Biochemist: The target is a DUF982 domain-containing protein from an unclassified Phyllobacterium.

Target sequence: NVPIPRSGCMTNLNFQHVIVKNSGQMLNIASVEEASAFLAEGWPSQDGPRFRAASTACLGGLGGSVSINDVRNAFIDAAKEAGIYVSEKTGSNR

Starting nanobody, numbered sequentially: EVQLVESGGGLVQPGGSLRLSCAASGRSLDNFVLGWFRQAPGKGRELVASILWRGGLTYYPDSVEGRFTISRDNAKRMVYLQMNSLRAEDTAVYYCAALDLDGDRGTYQYWGQGTQVTVSS

Modelled complex:
Amino acid sequence: NVPIPRSGCMTNLNFQHVIVKNSGQMLNIASVEEASAFLAEGWPSQDGPRFRAASTACLGGLGGSVSINDVRNAFIDAAKEAGIYVSEKTGSNR
Amino acid sequence: EVQLVESGGGLVQPGGSLRLSCAASGRSLDNFVLGWFRQAPGKGRELVASILWRGGLTYYPDSVEGRFTISRDNAKRMVYLQMNSLRAEDTAVYYCAALDLDGDRGTYQYWGQGTQVTVSS
Repeated sequence: NVPIPRSGCMTNLNFQHVIVKNSGQMLNIASVEEASAFLAEGWPSQDGPRFRAASTACLGGLGGSVSINDVRNAFIDAAKEAGIYVSEKTGSNR
Repeated sequence: EVQLVESGGGLVQPGGSLRLSCAASGRSLDNFVLGWFRQAPGKGRELVASILWRGGLTYYPDSVEGRFTISRDNAKRMVYLQMNSLRAEDTAVYYCAALDLDGDRGTYQYWGQGTQVTVSS
């Protein structure tokens, strides 16, 4: 682990899988941090009200202020807005 | 590595204003989230503002929205927290923190030393 005084892994920010398209491939998003990274780095058009809502929810989720379910729902809405939504699955296997 | 150094804390009267600064040094912040957290005595740390370094998108919890503003200066590698309309309940140690979105950790990894803000009549 890292030089942080307490050991930690962000497994508690996991959520049920959401499948999206990424440059012609399927990408499985299963946590707040994965959603945050994809919105910031891989999103096809960083534009639109649902994109902004998901991005804001992720910032809140990373800091513990927004629930994981709210982040996931906002992310799904943004993926549908952007035309990259594929499906959502049960389970947290990753 | 990223190092964070806060400044600007102090004593202020209710209704007053204070501006905190956080100097970031080390590697590129392009894929980082920067945040301000606070911790009052006997309480856990809570997020009060965050900003996505690229693009500058911000988040505020309801307790401070409209009163606090986070901002950053890319060239100077600075993060600021402007605190207006301060209340006694804002009294806390304020920490600058950073999270690398490209890292394997889903938590803020880098923390400053903290700066005390006291709102007292």

Structural biologist: Every structure and effect here is predicted, and none comes from measurement.

Biochemist: The binder's CDR3 residue D102 sits near target E41, a like charge. What consequence does D102S have for binding?

Structural biologist: Essentially none is predicted, so the parent sequence stays. Serine makes no steady contact, and binder L101 loses target A37. Removing the repulsion seems insufficient.

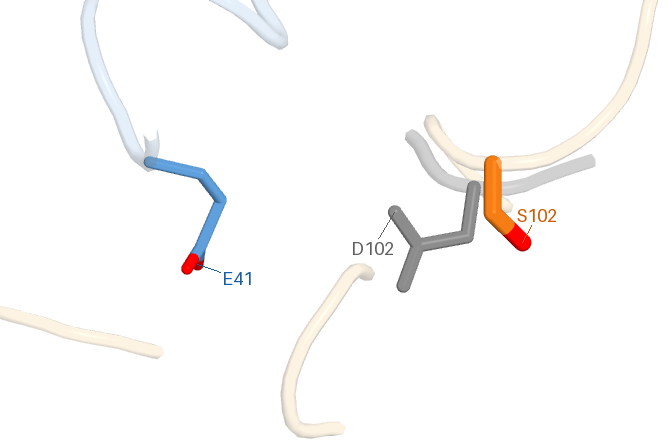
D102S beside target E41, with the old side chain gray, the new orange and the target blue. Dashes in these pictures mark polar contacts in a single prediction; the discussion ignores those that don't recur across predictions.

Biochemist: In CDR2, T58 grazes target T56 and L59, while Y59 packs against both, plus G60, S65 and V66. How do T58M and Y59T affect binding strength?

Structural biologist: Predicted strength falls sharply. In a different pose, methionine brushes target S55 and threonine meets S55, T56 and L59. Losing the ring's reach may matter, though neither edit is isolated.

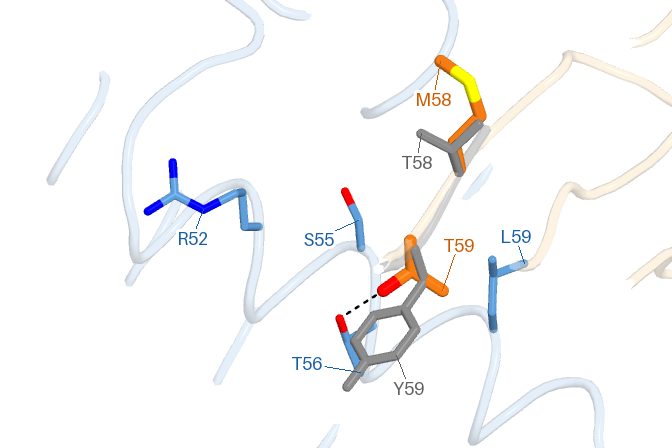
T58M and Y59T near target R52, S55, T56 and L59, with the old binder laid onto the new pose.

Biochemist: How does Y59F, on that same patch, change binding together with G106T, where CDR3 skims target L13, E33 and L62?

Structural biologist: It badly erodes modelled binding, leaving no reliable pose. The missing hydroxyl or the branched threonine could be responsible.

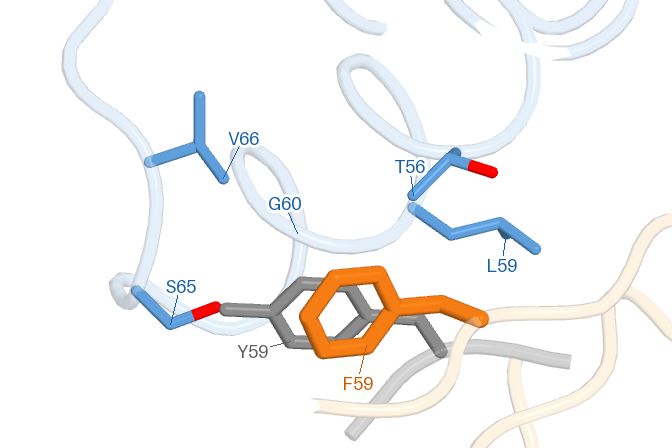
Y59F with target T56, L59, G60, S65 and V66.

Biochemist: Binder D102 faces target E41, and D104 has no lasting contact. Does D102R with D104G outperform the parent sequence?

Structural biologist: Yes, in the prediction, and it becomes the parent sequence. The pose shifts, R102 forms a salt bridge with E41, and the backbones of binder G104 and R105 hydrogen-bond to target E33. Shedding two negative charges probably suits this acidic helix.

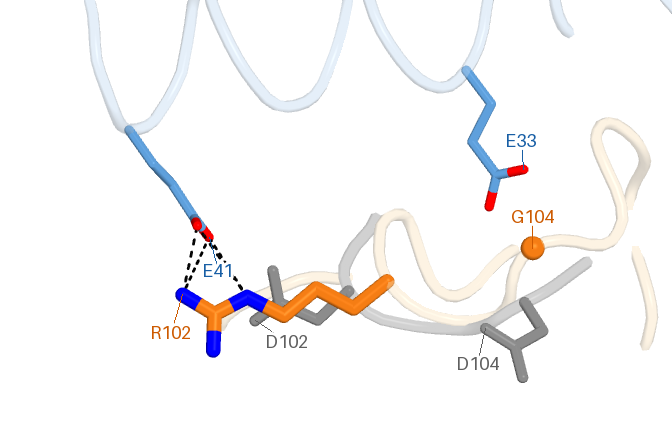
D102R and D104G with target E33 and E41.

Biochemist: What does R102I, replacing the partner of target E41, do to binding?

Structural biologist: Predicted binding weakens. Isoleucine finds no stable contact, and the binder's backbone bonds from G104, R105 and G106 to target E33 vanish. The salt bridge likely helps anchor the loop.

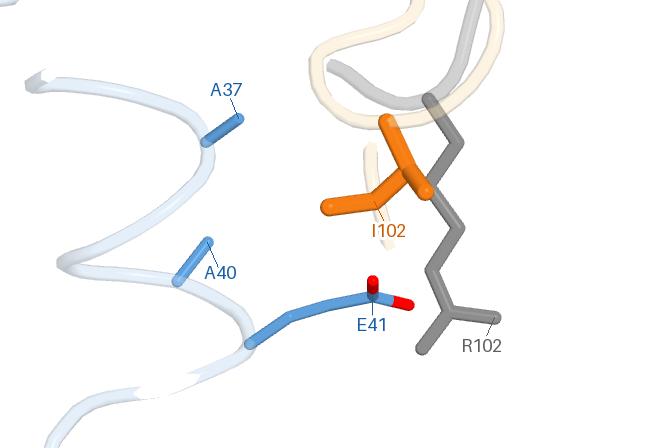
R102I near target A37, A40 and E41, with the old binder laid onto the new pose.

Biochemist: In CDR3, L101 rests on target S36, and G106's backbone bonds to target E33. What is the impact of L101V with G106T?

Structural biologist: Computed binding strength drops steeply, with no dependable pose. Both candidates carrying G106T fare this way, which casts suspicion on threonine without isolating it.

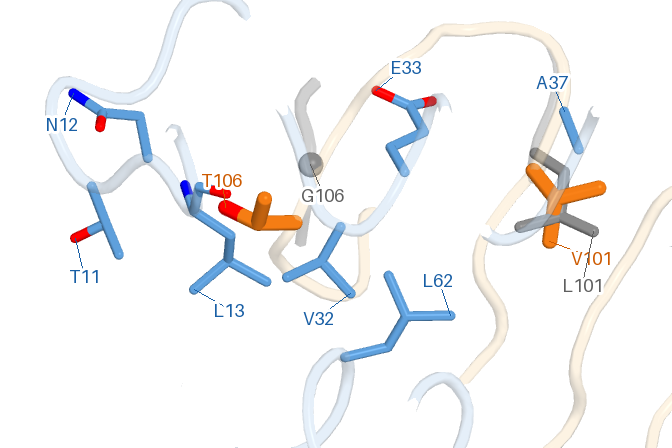
L101V and G106T, laid onto the earlier pose, near target L13, E33, A37 and L62.

Biochemist: G55 in CDR2 has no steady contact. How does G55L change binding?

Structural biologist: It boosts predicted binding and is carried forward. Leucine packs against target Q46 and F51, probably burying nonpolar surface that glycine cannot. Binder L52 gains target A40 and L59, while binder L57 moves from target S55 and L59 to F51.

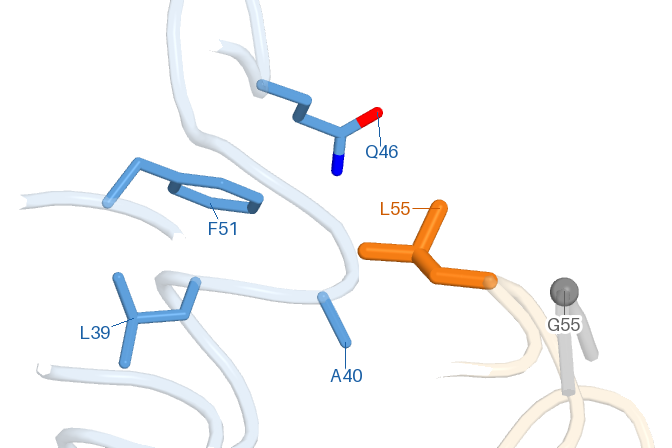
G55L with target L39, A40, Q46 and F51.

Biochemist: Binder L55 now lies on target Q46 and F51, and T58 grazes target T56 and L59. Does L55M with T58I beat the parent sequence?

Structural biologist: No, it is predicted to underperform badly. Methionine keeps both contacts and adds target A40, and isoleucine still only grazes, but binder L52 loses target A40 and L59. Displacing that leucine may be the cost.

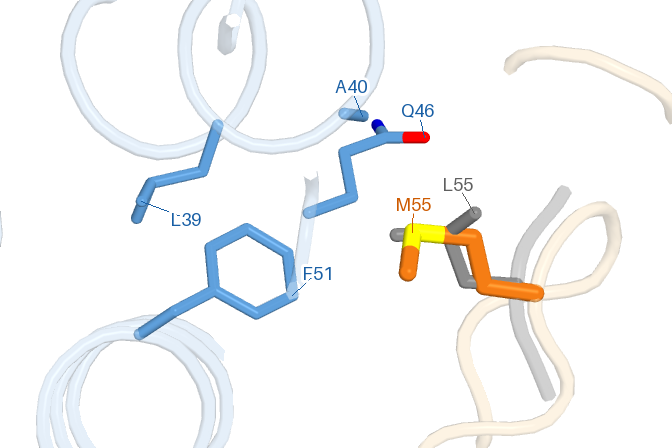
L55M with target L39, A40, Q46 and F51.

Biochemist: V33 in CDR1 packs against target L59, while T107 in CDR3 has no steady partner. What follows from V33A with T107P?

Structural biologist: Weaker binding is expected. Proline reaches target M10, but alanine only brushes target L59 and L62. Binder L52 loses target A40, and G104 its bond to target E33. These losses apparently outweigh the new packing elsewhere.

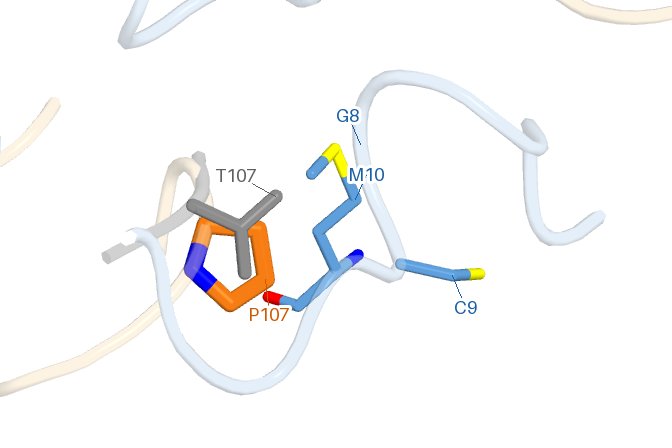
T107P with target G8, C9 and M10.

Biochemist: Binder L52 contacts target A40 and L59, and Y59 covers its patch from target T56 to V66. How do L52F and Y59K affect binding strength?

Structural biologist: It plummets in the model, and no credible pose emerges. A bulkier ring could crowd the interface, or lysine could suit the uncharged patch poorly.

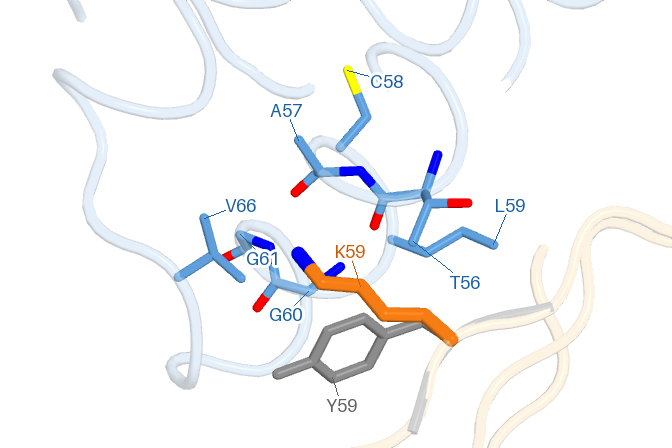
Y59K, laid onto the earlier pose, near target T56, L59, G60 and V66.

Biochemist: S50 in CDR2 only skims target L59. What does S50L do?

Structural biologist: It greatly erodes predicted binding. Leucine reaches target L62, but the pose shifts. Despite some new contacts, binder L57 loses target F51 and G104 its bond to target E33. There is probably too little room for leucine.

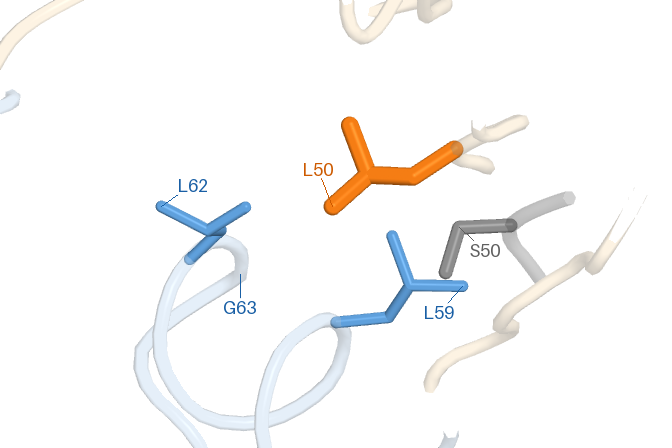
S50L with target L59, L62 and G63.

Biochemist: L57 in CDR2 leans on target F51. Does L57I outperform the parent sequence?

Structural biologist: No, they are predicted to perform alike, and leucine stays. Isoleucine packs against target S55 instead, apparently an even trade.

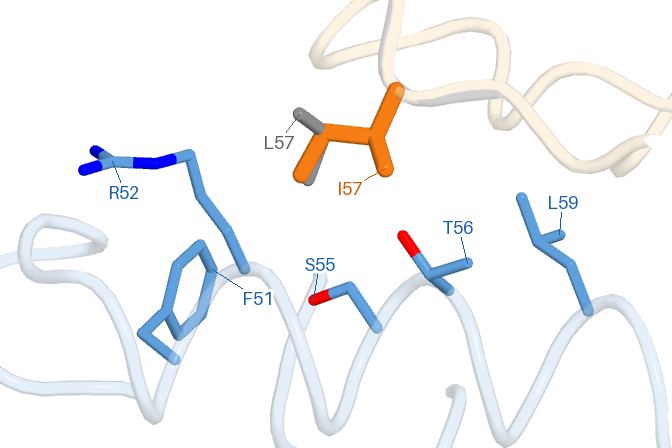
L57I with target F51, R52, S55, T56 and L59.

Biochemist: What consequence does L52K have, where the binder's leucine meets target A40 and L59?

Structural biologist: Modelled binding becomes much weaker. Lysine hydrogen-bonds to the backbone of target S36, but binder L55 loses target Q46 and F51, and L57 also leaves F51. A charge here seems to disrupt the whole nonpolar cluster.

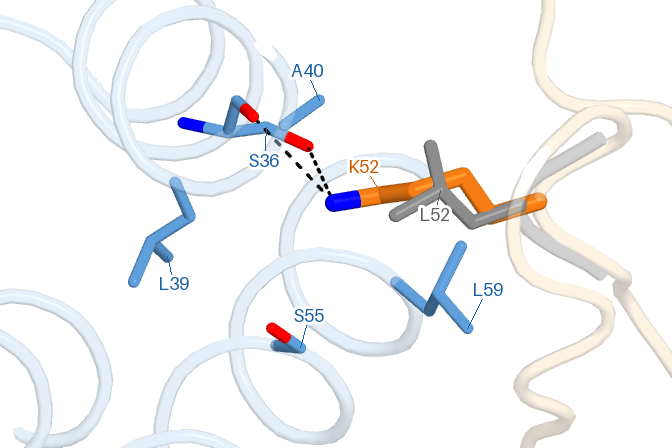
L52K with target S36, L39, A40, S55 and L59.

Biochemist: Back to binder L57, against target F51. What is the impact of L57N?

Structural biologist: Predicted binding strength decreases. Asparagine packs against target S55 and hydrogen-bonds to it, while binder L52 loses target L59. Since isoleucine is tolerated, nonpolar character likely matters more than that bond.

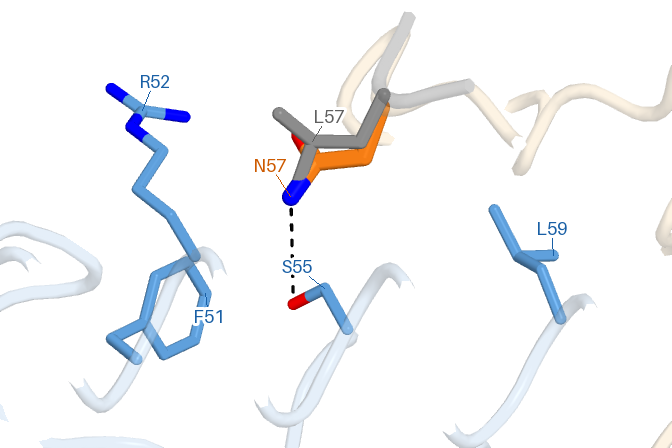
L57N with target F51, R52, S55 and L59.

Biochemist: N31 in CDR1 brushes target E41, and G106 now lightly touches target L13, E33 and L62. How do N31S and G106P change binding?

Structural biologist: They boost computed binding, and both are kept. Serine still only brushes E41, while proline packs against L13 and E33. Binder R54 gains a hydrogen bond to target Q46, although G104 loses its bond to E33. Proline may fill space and stiffen the loop, but the credit cannot be divided.

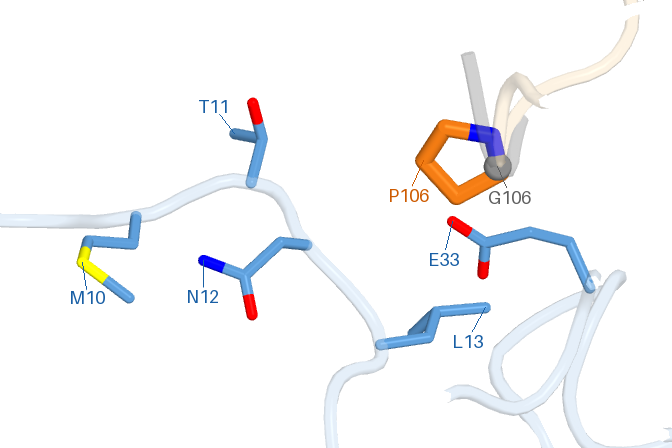
G106P with target M10, T11, N12, L13 and E33.

Biochemist: R54 in CDR2 hydrogen-bonds to target Q46 and the A40 backbone, and P106 sits on target L13 and E33. Does R54F with P106L improve on the parent sequence?

Structural biologist: No, it falls far short in the prediction. Phenylalanine merely grazes A40, and leucine keeps only L13. The lost hydrogen bonds or the lost proline could explain it.

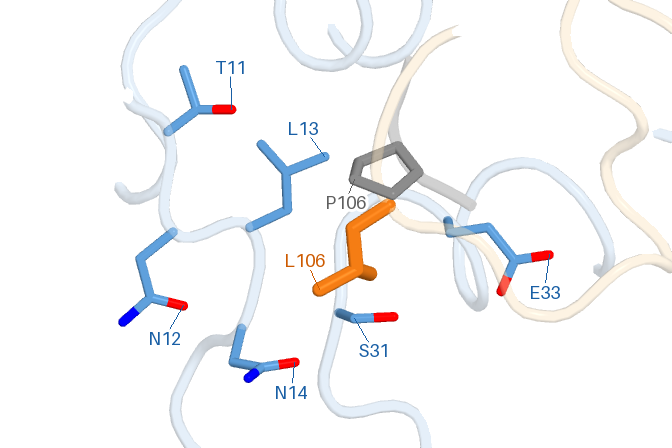
P106L with target T11, N12, L13, N14, S31 and E33.

Biochemist: Binder V33 rests on target L59, and R54 bonds to target A40 and Q46. What do V33Q and R54H do to binding?

Structural biologist: Little change is predicted, so the parent sequence stands. Glutamine packs against target L59 and L62, histidine has no steady contact, and binder L101 loses target S36 and A37. Either R54's bonds are dispensable or glutamine compensates.

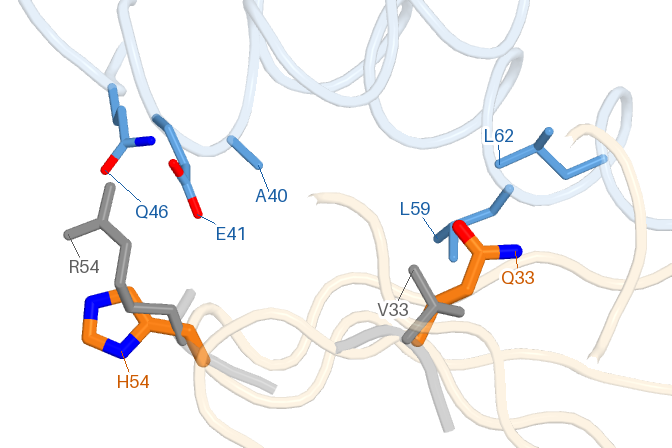
V33Q and R54H with target A40, E41, Q46, L59 and L62.

Biochemist: Which design is best overall?

Structural biologist: The one carrying N31S, G55L, D102R, D104G and G106P. It is predicted to bind far better than the start, with a confidently modelled interface.

Final sequence: EVQLVESGGGLVQPGGSLRLSCAASGRSLDSFVLGWFRQAPGKGRELVASILWRLGLTYYPDSVEGRFTISRDNAKRMVYLQMNSLRAEDTAVYYCAALDLRGGRPTYQYWGQGTQVTVSS

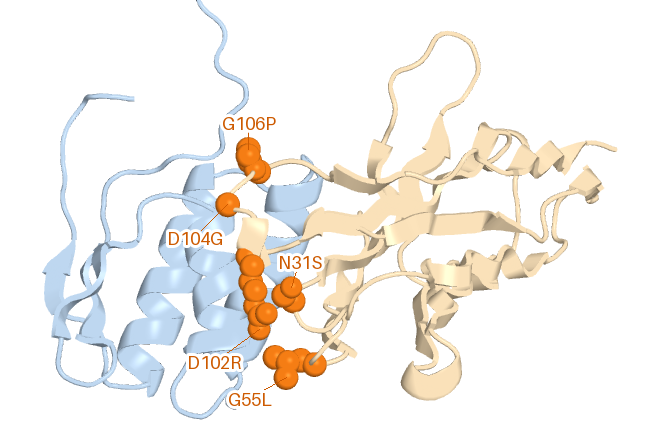
The final complex, with the target pale blue, the binder pale orange and side chains that differ from the start as orange spheres.

Biochemist: What does this target want from a binder?

Structural biologist: The predictions favor nonpolar packing in CDR2: leucine at 52 against target A40, leucine at 55 against Q46 and F51, and leucine or isoleucine at 57. Binder Y59 covers target T56, L59, G60, S65 and V66. Every candidate replacing it fares much worse, though always alongside another edit. Binder V33, L47 and L99 add packing on target L59, G63 and L62, respectively.

In CDR3, they favor arginine at 102 opposite target E41 and leucine at 101 on S36 and A37. Glycine at 104 and proline at 106, beside target L13 and E33, also look suitable, though each arrives with a second edit.

They disfavor leucine's bulk at binder position 50, lysine at 52, asparagine at 57 and, less certainly, threonine at 106 and edits at 58. A new contact seems to be worth little if it displaces the packing around it.